The target was a capsid protein from an unidentified source, possibly just one domain of it.

Target sequence: MPRRGYKRPRRTKRKYSVQQKAFGFDAAKDTTSQIEVVPSTTTEGTRKVKNITVSATCGPPEAEAPLYWAIVYVPEGTSPGGLNIATTAGQSTGLYEPNQFVMNCGVIDPSAGPIRFWSPLARNLNDGDRIYLLIRHLATVTIPIRTLIRYAIAY

Starting minibinder sequence: HHDEENEQAQLLQMLQLAIALEAKFEQGMSIEEVEEFLEEFAEETGNPGVESMMEVFLRFLRRRQ

The two are predicted to dock like this:
């Protein structure tokens, strides 16, 4: 990718490139961990993202608790600090507000070896839009998680 | 056939239900009550993704009793 002078390219066919990054974190008990999968950008125009896959391994196998997860589209202006996998009877949870879109979610067994969080959806992103992975668990211990994030993106 | 949006909403509803039920199970709700709630919801949706989540979730809870 040329570094200098990059501007809106001429109207050639969009070409996807695969992005990959490693990210590790400690998932605290009953706390929604917020992992940035696709960050915002300063590049003008709409990006298209597809094939989101986050491979992961968890710490000690004795942590036998389900992981609750969601991959979410986060429009510009929405605070990442409000992103939560809600368990309360309360109203607004941020994640489940009409202005947030879940791209996939589930419950996964972290003790079964390597695990995968993924979405079958493709998404158009404006400059300030982002995609996050959310993980929550109710185990009594902190679960260390190491991830490899992959997705295809076209500018 | 129909609603991809409805299917995603059902998955989200199942996720929220599962977390709430795990908390209630830890507070003493019986496994039979949890199973009844989840099986009823899964039947109502007919969504294979919801059913898959239920199976994973219940496997965890059954191991804890």
């Amino acid at each position: 990718m040329p570094r200098r002078g990059y501007k809106r390219p001429r109207r050639t066919k969009r070409k996807y490139s695969v992005q990959q990054k490693a990210f590790g974190f400690d998932a605290a008990k009953d706390t929604t961990s917020q992992i940035e999968v696709v960050p915002s950008t300063t590049t003008e125009g709409t990006r298209k993202v597809k094939n989101i896959t986050v491979s992961a391994t968890c710490g000690p196998p004795e942590a036998e608790a389900p992981l609750y997860w969601a991959i979410v589209y986060v429009p510009e202006g929405t605070s990442p600090g409000g992103l939560n996998i809600a368990t309360t009877a309360g109203q607004s949870t941020g994640l489940y507000e009409p202005n947030q879109f879940v791209m996939n979610c589930g419950v996964i067994d972290p003790s079964a070896g390597p695990i995968r969080f993924w979405s079958p959806l493709a998404r158009n992103l404006n400059d300030g839009d982002r995609i996050y992975l959310l993980i929550r668990h109710l185990a009594t211990v902190t679960i260390p998680i190491r991830t490899l994030i992959r997705y295809a993106i076209a500018y | 056939h129909h609603d991809e949006e409805n299917e995603q909403a059902q998955l989200l509803q199942m996720l929220q239900l599962a977390i709430a039920l795990e908390a209630k199970f830890e507070q003493g709700m019986s496994i039979e009550e949890v199973e009844e709630f989840l099986e009823e919801f899964a039947e109502e949706t007919g969504n294979p993704g919801v059913e898959s989540m239920m199976e994973v979730f219940l496997r965890f809870l059954r191991r804890r009793q």

Binding was never measured, and every structure and outcome described here came from computational prediction.

The first design combined Glu22→Lys and Arg63→His, and it scored far below the starting binder. The binder's Glu22, on helix 1, had rested against the target's Pro66 and Leu138 and hydrogen-bonded to its Tyr68, while Arg63, on helix 3, had formed a salt bridge with the target's Asp109. The variant could not be placed reliably on the target. Lysine cannot accept a hydrogen bond as glutamate does, and histidine is short and mostly uncharged, so either substitution could have been responsible.

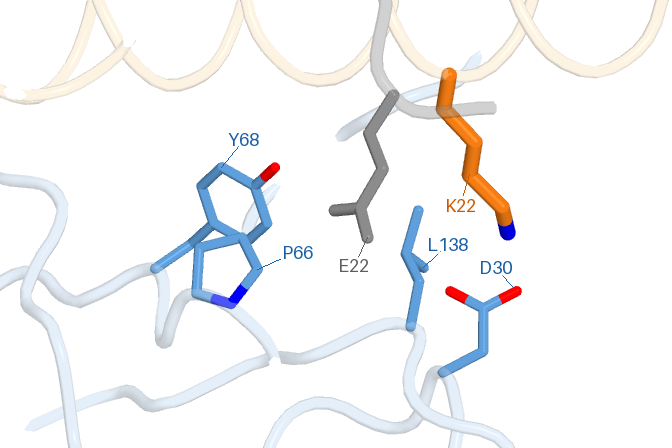
Glu22→Lys, overlaid on the parent's pose near the target's Pro66, Tyr68 and Leu138, with the old side chain gray, the new one orange and target residues blue. Only one of the repeated predictions is pictured each time, with dashes for its possible hydrogen bonds; only those that persist from model to model count as bonds in the text.

With Gln13→Arg and Met53→Asn, predicted binding was stronger. Binder position 13 made no lasting contact before or after. On helix 3, Met53 had lain across the target strand at Cys105, Gly106 and Val107, whereas Asn53 stayed against Gly106 and hydrogen-bonded to the backbone of Val107. A small amide suits an exposed stretch of backbone and plausibly explained the gain, although it was not tested alone. This design became the parent.

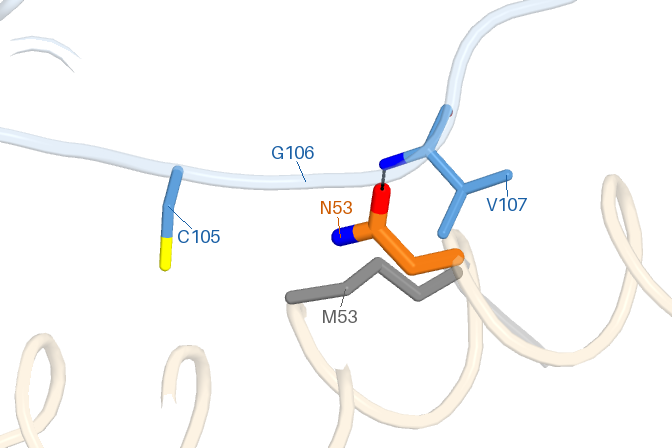
Met53→Asn beside the target's Cys105, Gly106 and Val107.

Gln16→Met left the score essentially unchanged. The binder's glutamine, on helix 1, had touched the target's Thr88 and Tyr96, and methionine kept only Tyr96. A more hydrophobic side chain apparently offered no net advantage here, and the parent was retained.

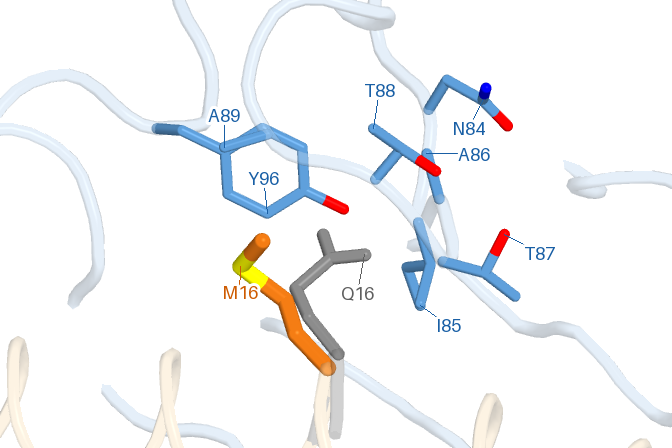
Gln16→Met near the target's Thr88 and Tyr96.

A design carrying Ile19→Leu and Val56→Ile also scored level with the parent. On helix 1, Leu19 kept isoleucine's contacts with the target's Tyr68, Ile85, Thr87 and Leu138 and added Ala86. On helix 3, Ile56 still met the target's Val107 and Ile108 but no longer Asp109. Both substitutions preserved hydrophobic character on largely nonpolar surfaces, which may be why they mattered little. Neither was kept.

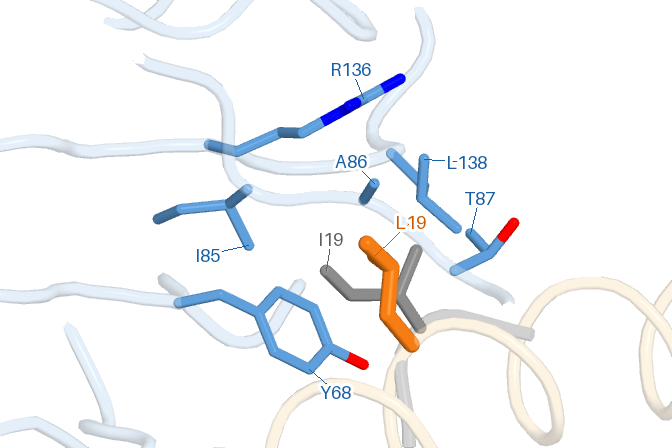
Ile19→Leu among the target's Tyr68, Ile85, Ala86, Thr87 and Leu138.

Leu11→Phe, Leu15→Phe, Phe60→His and Arg63→Gln together made predicted binding much weaker, leaving no trustworthy pose. In the parent, Leu15 had sat against the target's Tyr68, Ile85 and Gly106, and Phe60 had covered the target loops at Glu64 to Pro66, Asp109 and Pro110. The binder's Leu11 had only grazed the target's Asn104 and Cys105, as Arg63 had Asp109 and Ser111. Extra bulk on helix 1 or a polar ring at position 60 could have disrupted packing, but the effects could not be separated.

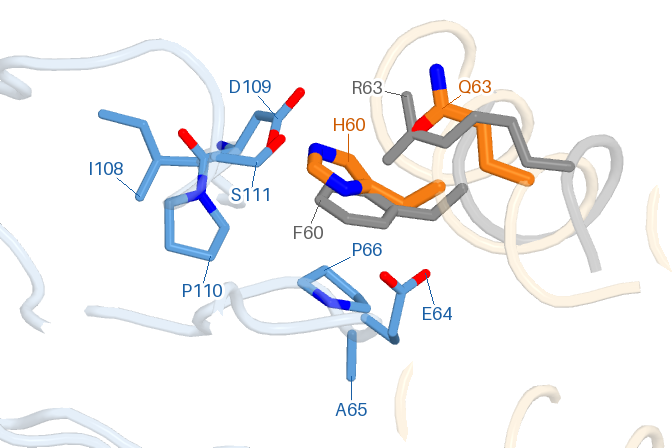
Phe60→His and Arg63→Gln, overlaid on the parent's pose near the target's Glu64 to Pro66 and Asp109 to Ser111.

On its own, Arg63→Phe scored below the parent. The binder's arginine had been in marginal contact with the target's Asp109 and Ser111, and phenylalanine merely brushed Glu64. Such light contacts explained little, though an aromatic ring is probably a poorer neighbor for these acidic loops than a flexible, positive side chain. Arginine stayed.

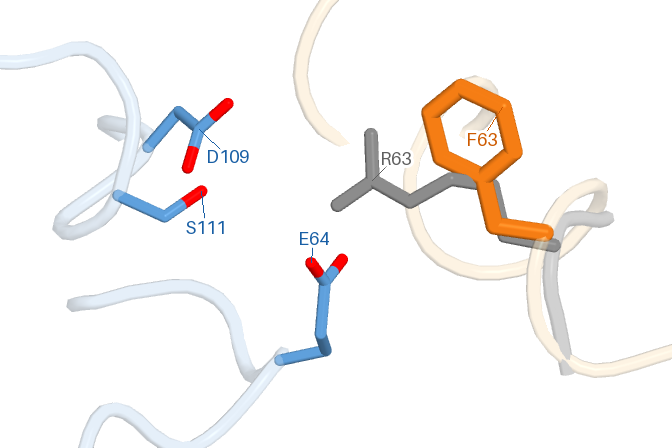
Arg63→Phe near the target's Glu64, Asp109 and Ser111.

The next design introduced Gln8→Leu, Met14→Phe, Leu15→Val and Glu26→Gln, all on helix 1, and scored above the parent. Where Gln8 had skimmed the target, Leu8 settled against its Asn99, Val102 and Met103. Phe14 firmed up methionine's faint contact with the target's Val107. The smaller Val15 kept the target's Tyr68 and Gly106 while trading Ile85 for Cys105, which the binder's unchanged Leu11 now also pressed against. Gln26 hydrogen-bonded to the backbone of the target's Leu138, where glutamate had made no stable contact. The helix seemed to fit more snugly, but no single substitution could be credited. All were carried into the new parent.

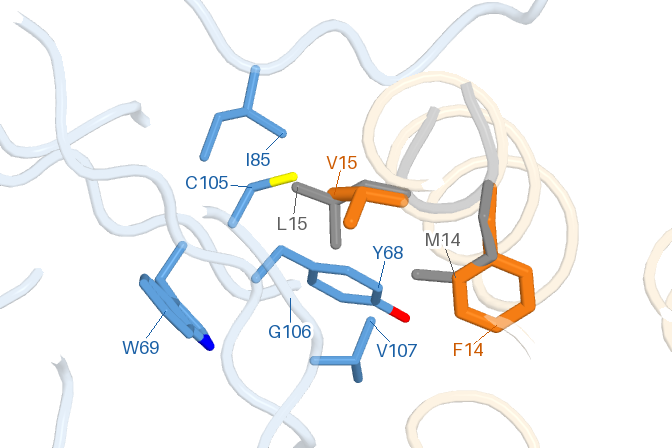
Leu15→Val and Met14→Phe beside the target's Tyr68, Ile85 and Cys105 to Val107.

Predicted binding held steady with Ala9→Gln, Ala20→Glu, Val56→Ile and Arg63→Lys. Binder position 9 shifted a glancing contact from the target's Asn99 to Gln100, Glu20 leaned on the target's Ala89, and Ile56 kept its Ile108 but lost Asp109. In this parent Arg63 had formed a salt bridge with the target's Asp109, whereas Lys63 found no regular partner. That bridge therefore looked dispensable, at least with a positive charge still present and other changes alongside. The parent stood.

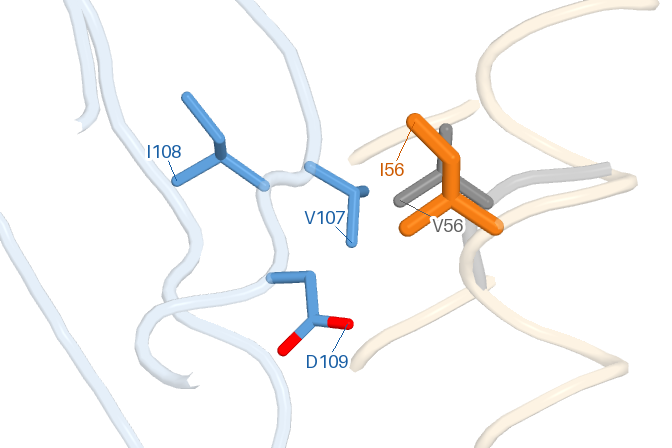
Val56→Ile next to the target's Val107, Ile108 and Asp109.

Leu8→Tyr with Ile19→Tyr scored about the same as the parent. Tyr8 kept the target's Met103 but exchanged Asn99 and Val102 for Asn104 and Leu121. Tyr19 retained the target's Tyr68, Arg136 and Leu138, swapped Thr87 for Ala86, and hydrogen-bonded to Asp30. Meanwhile the binder's Leu11 and Leu12 both lost contact with the target's Cys105. Both sites evidently had room for a ring, but the gains may have been offset by looser packing between them, and the design was set aside.

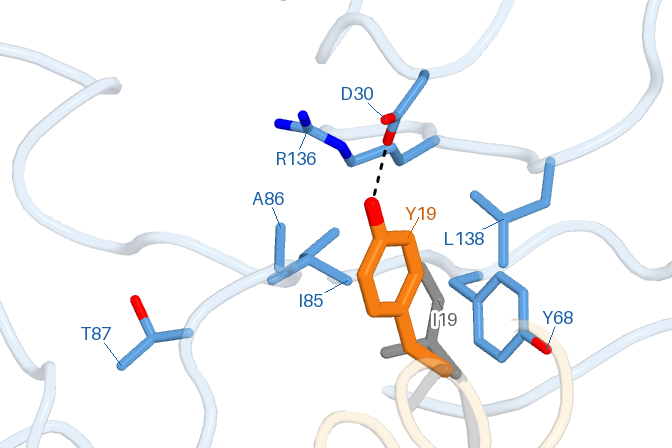
Ile19→Tyr among the target's Asp30, Tyr68, Ala86, Arg136 and Leu138.

Combining Glu22→Ile, Val56→Leu, Phe57→Leu and Arg64→Trp put the design far below the parent, with no dependable placement on the target. Isoleucine could not reproduce the hydrogen bond from the binder's Glu22 to the target's Tyr68. On helix 3, Phe57 had lain against that same tyrosine and the target's Val107, Val56 had met Ile108 and Asp109, and Arg64 had just reached Glu64. Altering both sides of the grip on Tyr68 was one possible cause among several.

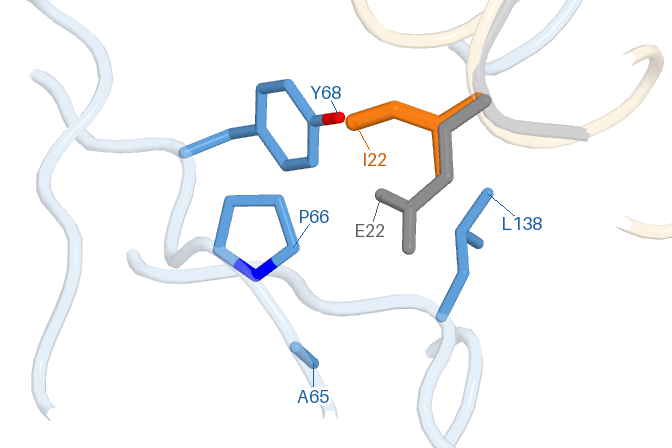
Glu22→Ile, overlaid on the parent's pose near the target's Pro66, Tyr68 and Leu138.

Predicted binding was also far weaker for Gln16→Arg with Glu22→Ile, and the pose was again uncertain. The binder's Gln16 had rested on the target's Tyr96, and Glu22 had joined packing on Pro66 and Leu138 with its hydrogen bond to Tyr68. Since position 16 had tolerated methionine and every design replacing Glu22 had fallen sharply, the glutamate was the likelier cause, although a contribution from Arg16 could not be excluded.

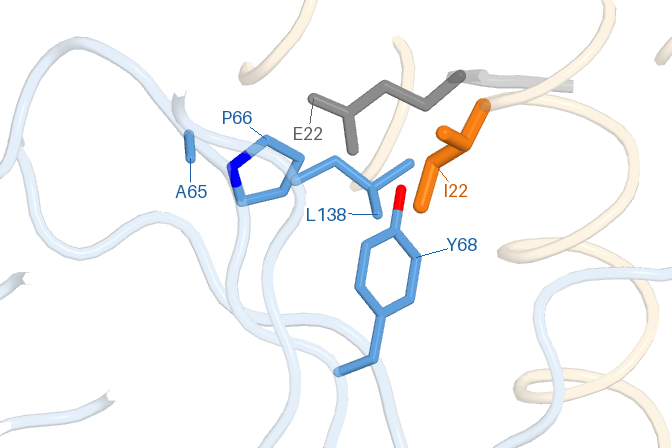
Glu22→Ile, superimposed on the parent's pose beside the target's Ala65, Pro66, Tyr68 and Leu138.

Ala20→Gly made no appreciable difference to the score. The binder's alanine had lightly touched the target's Thr87 and Ala89, and glycine just reached Thr87. Together with the earlier tolerance of glutamate, this suggested that position 20 lay at the rim of the interface. Alanine remained.

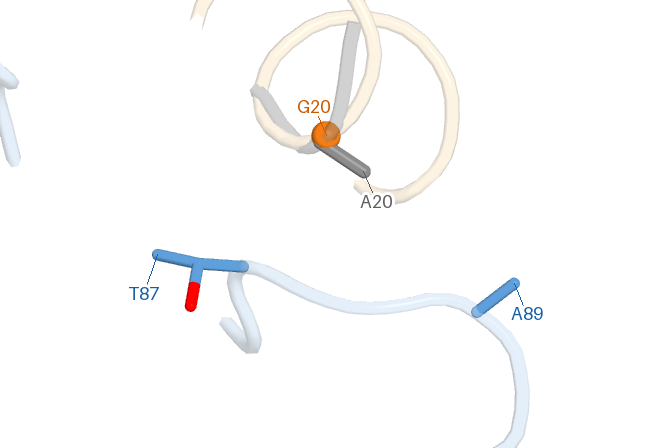
Ala20→Gly near the target's Thr87 and Ala89.

The pair Leu8→Val and Arg13→Lys matched the parent in predicted binding and was not adopted. Val8 kept the target's Val102 and Met103 and touched Asn104 in place of Asn99, while binder position 13 remained out of contact. Elsewhere, the binder's Arg59 gained a salt bridge with the target's Asp109, and Leu11 came away from Cys105. Position 8 appeared to accept hydrophobic side chains of quite different sizes.

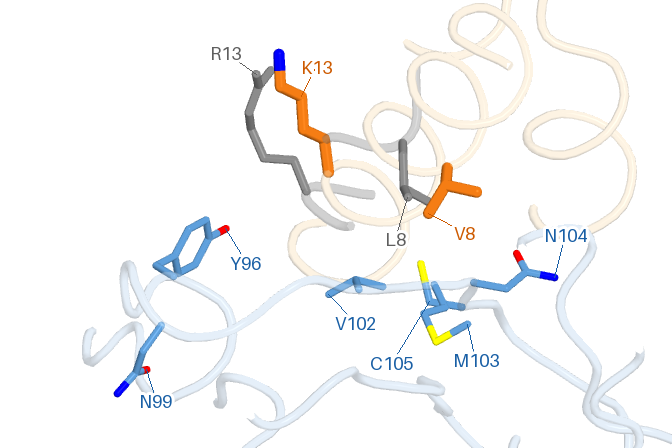
Leu8→Val and Arg13→Lys, with the target's Tyr96, Asn99 and Val102 to Cys105.

The single substitution Val15→Glu scored far below the parent and yielded no reliable complex. The binder's valine had nestled against the target's Tyr68, Cys105 and Gly106. Glutamate would probably have had to bury its charge on this nonpolar patch, giving up water with no positive partner in return. Both leucine and valine had been accommodated here, consistent with a need for a modest hydrophobic side chain.

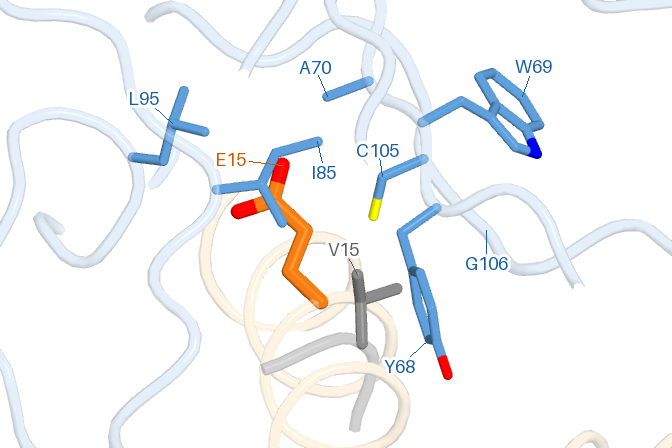
Val15→Glu, overlaid on the parent's pose among the target's Tyr68, Ile85, Cys105 and Gly106.

Phe60→Leu strengthened predicted binding. The binder's phenylalanine had spread over the target's Ala63, Glu64, Ala65, Pro66 and Asp109. Leucine kept Ala65, Pro66 and Asp109, and the neighboring binder residue Leu61 now reached Pro66 too. The smaller, still hydrophobic side chain may have let the end of helix 3 seat better against the loop, showing that broader coverage by one residue need not mean a better fit. This design became the parent.

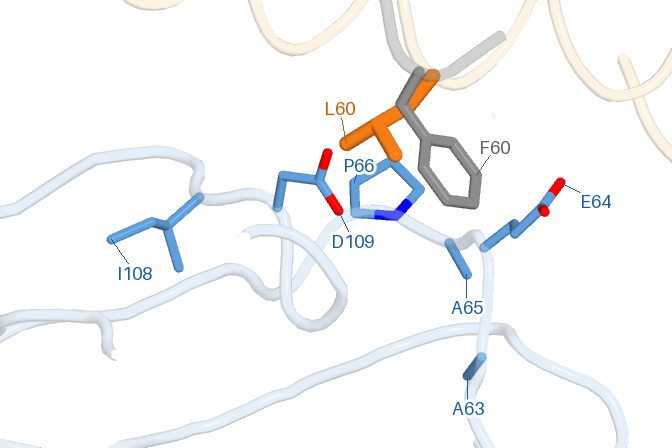
Phe60→Leu beside the target's Ala63 to Pro66 and Asp109.

A design with Leu8→Tyr, Val15→Tyr, Ile19→Asp and Arg63→Lys fell well below the parent, and its pose was unreliable. Binder Leu8 had contacted the target's Val102 to Asn104, and Arg63 had paired with Asp109, but Tyr8 and Lys63 had each been tolerated before. Suspicion thus fell on the other substitutions. Tyr15 may have been too large for valine's place against the target's Tyr68, Cys105 and Gly106, and Asp19 put a charge where isoleucine had met Tyr68, Ile85 and Arg136.

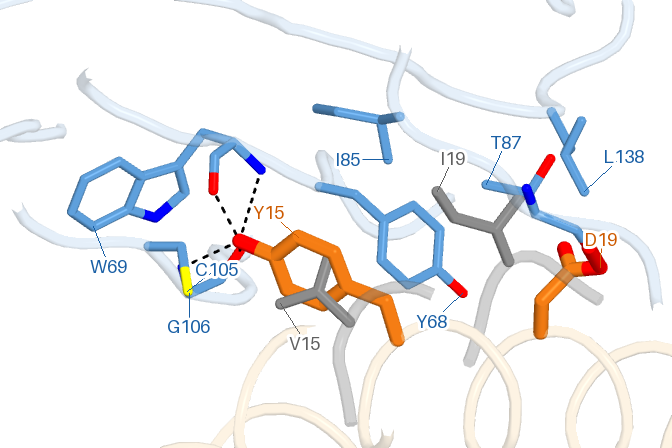
Val15→Tyr and Ile19→Asp near the target's Tyr68, Ile85, Cys105 and Gly106.

Arg64→Leu alone gave much weaker predicted binding and no convincing pose. The arginine, at the end of the binder's helix 3, had only skirted the target's Glu64 and Ala65, so the contacts did not account for so large a drop. Attraction to the acidic loop may have mattered, which would also fit the poor result of the design containing Trp64.

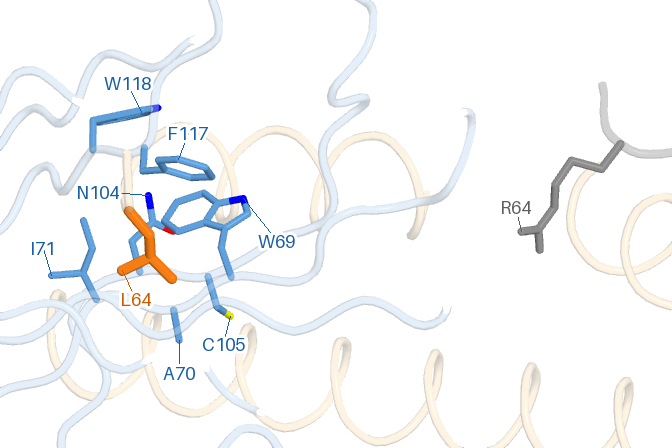
Arg64→Leu, overlaid on the parent's pose, with target residues including Trp69, Asn104, Cys105 and Phe117.

Tested by itself, Val56→Ile scored on a par with the parent. Both side chains lay against the target's Ile108, though the binder's Phe57 lost its contact with Val107. As in the earlier combinations, the extra carbon brought no evident benefit, and valine was kept.

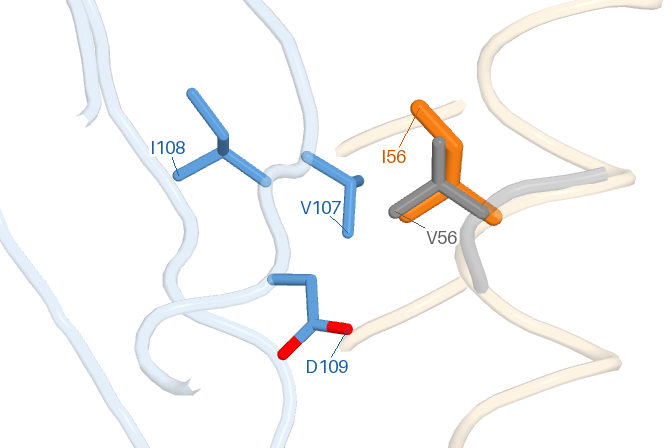
Val56→Ile beside the target's Val107, Ile108 and Asp109.

Glu55→Arg likewise left predicted binding about where it was. Neither side chain at this helix 3 position made sustained contact with the target, which probably explained why reversing the charge mattered so little. The binder's Ile19 picked up the target's Thr87, but the parent was not replaced.

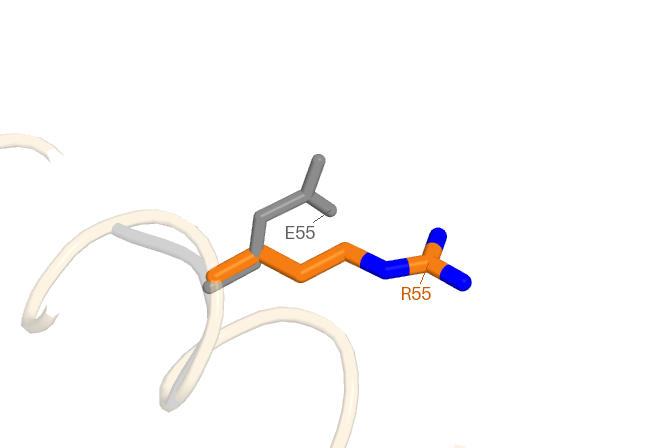
Glu55→Arg, with no target residue close enough to be drawn.

The best design overall was the parent established by Phe60→Leu, which also carried Gln8→Leu, Gln13→Arg, Met14→Phe, Leu15→Val, Glu26→Gln and Met53→Asn. It scored far above the starting binder, and its interface was predicted with confidence.

Final minibinder sequence: HHDEENELAQLLRFVQLAIALEAKFQQGMSIEEVEEFLEEFAEETGNPGVESNMEVFLRLLRRRQ

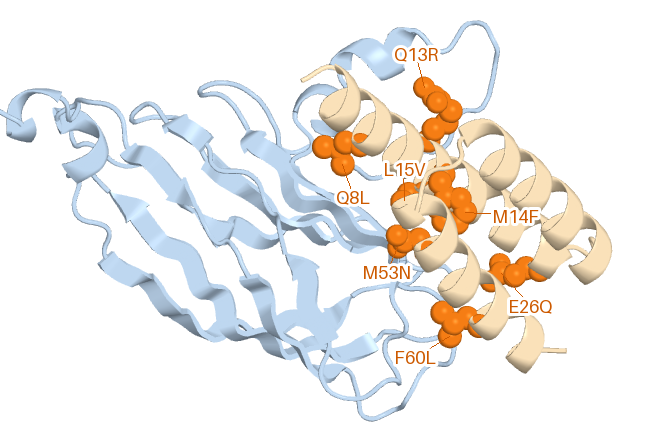
The whole final complex, with the target pale blue, the binder pale orange and side chains that differ from the start as orange spheres.

The predictions favored a binder that laid helices 1 and 3 across the target's Tyr68 and the strand around Cys105 to Ile108. The tyrosine was surrounded by the binder's Val15, Ile19 and Phe57 and hydrogen-bonded by Glu22 and the backbone of Ala18. Position 15 called for a compact hydrophobic side chain, while positions 8 and 19 accepted aliphatic residues or tyrosine. The binder's Leu11 and Leu12 covered the target's Cys105, valine or isoleucine at position 56 met Ile108, and leucines at 60 and 61 fitted against Pro66, with leucine preferred to phenylalanine at 60. Amides at binder positions 26 and 53 reached the target's backbone at Leu138 and Val107, each arriving as part of an improved combination.

The predictions also favored keeping positive side chains at binder positions 63 and 64, near the target's acidic loops, where single hydrophobic replacements lowered the score. They argued clearly against a negative charge at position 15 and, on evidence from combinations only, against aromatic bulk there, aspartate at 19 or replacing Glu22. The substitutions tried at binder positions 9, 20 and 55, along with lysine for arginine at 13, offered little to gain or lose.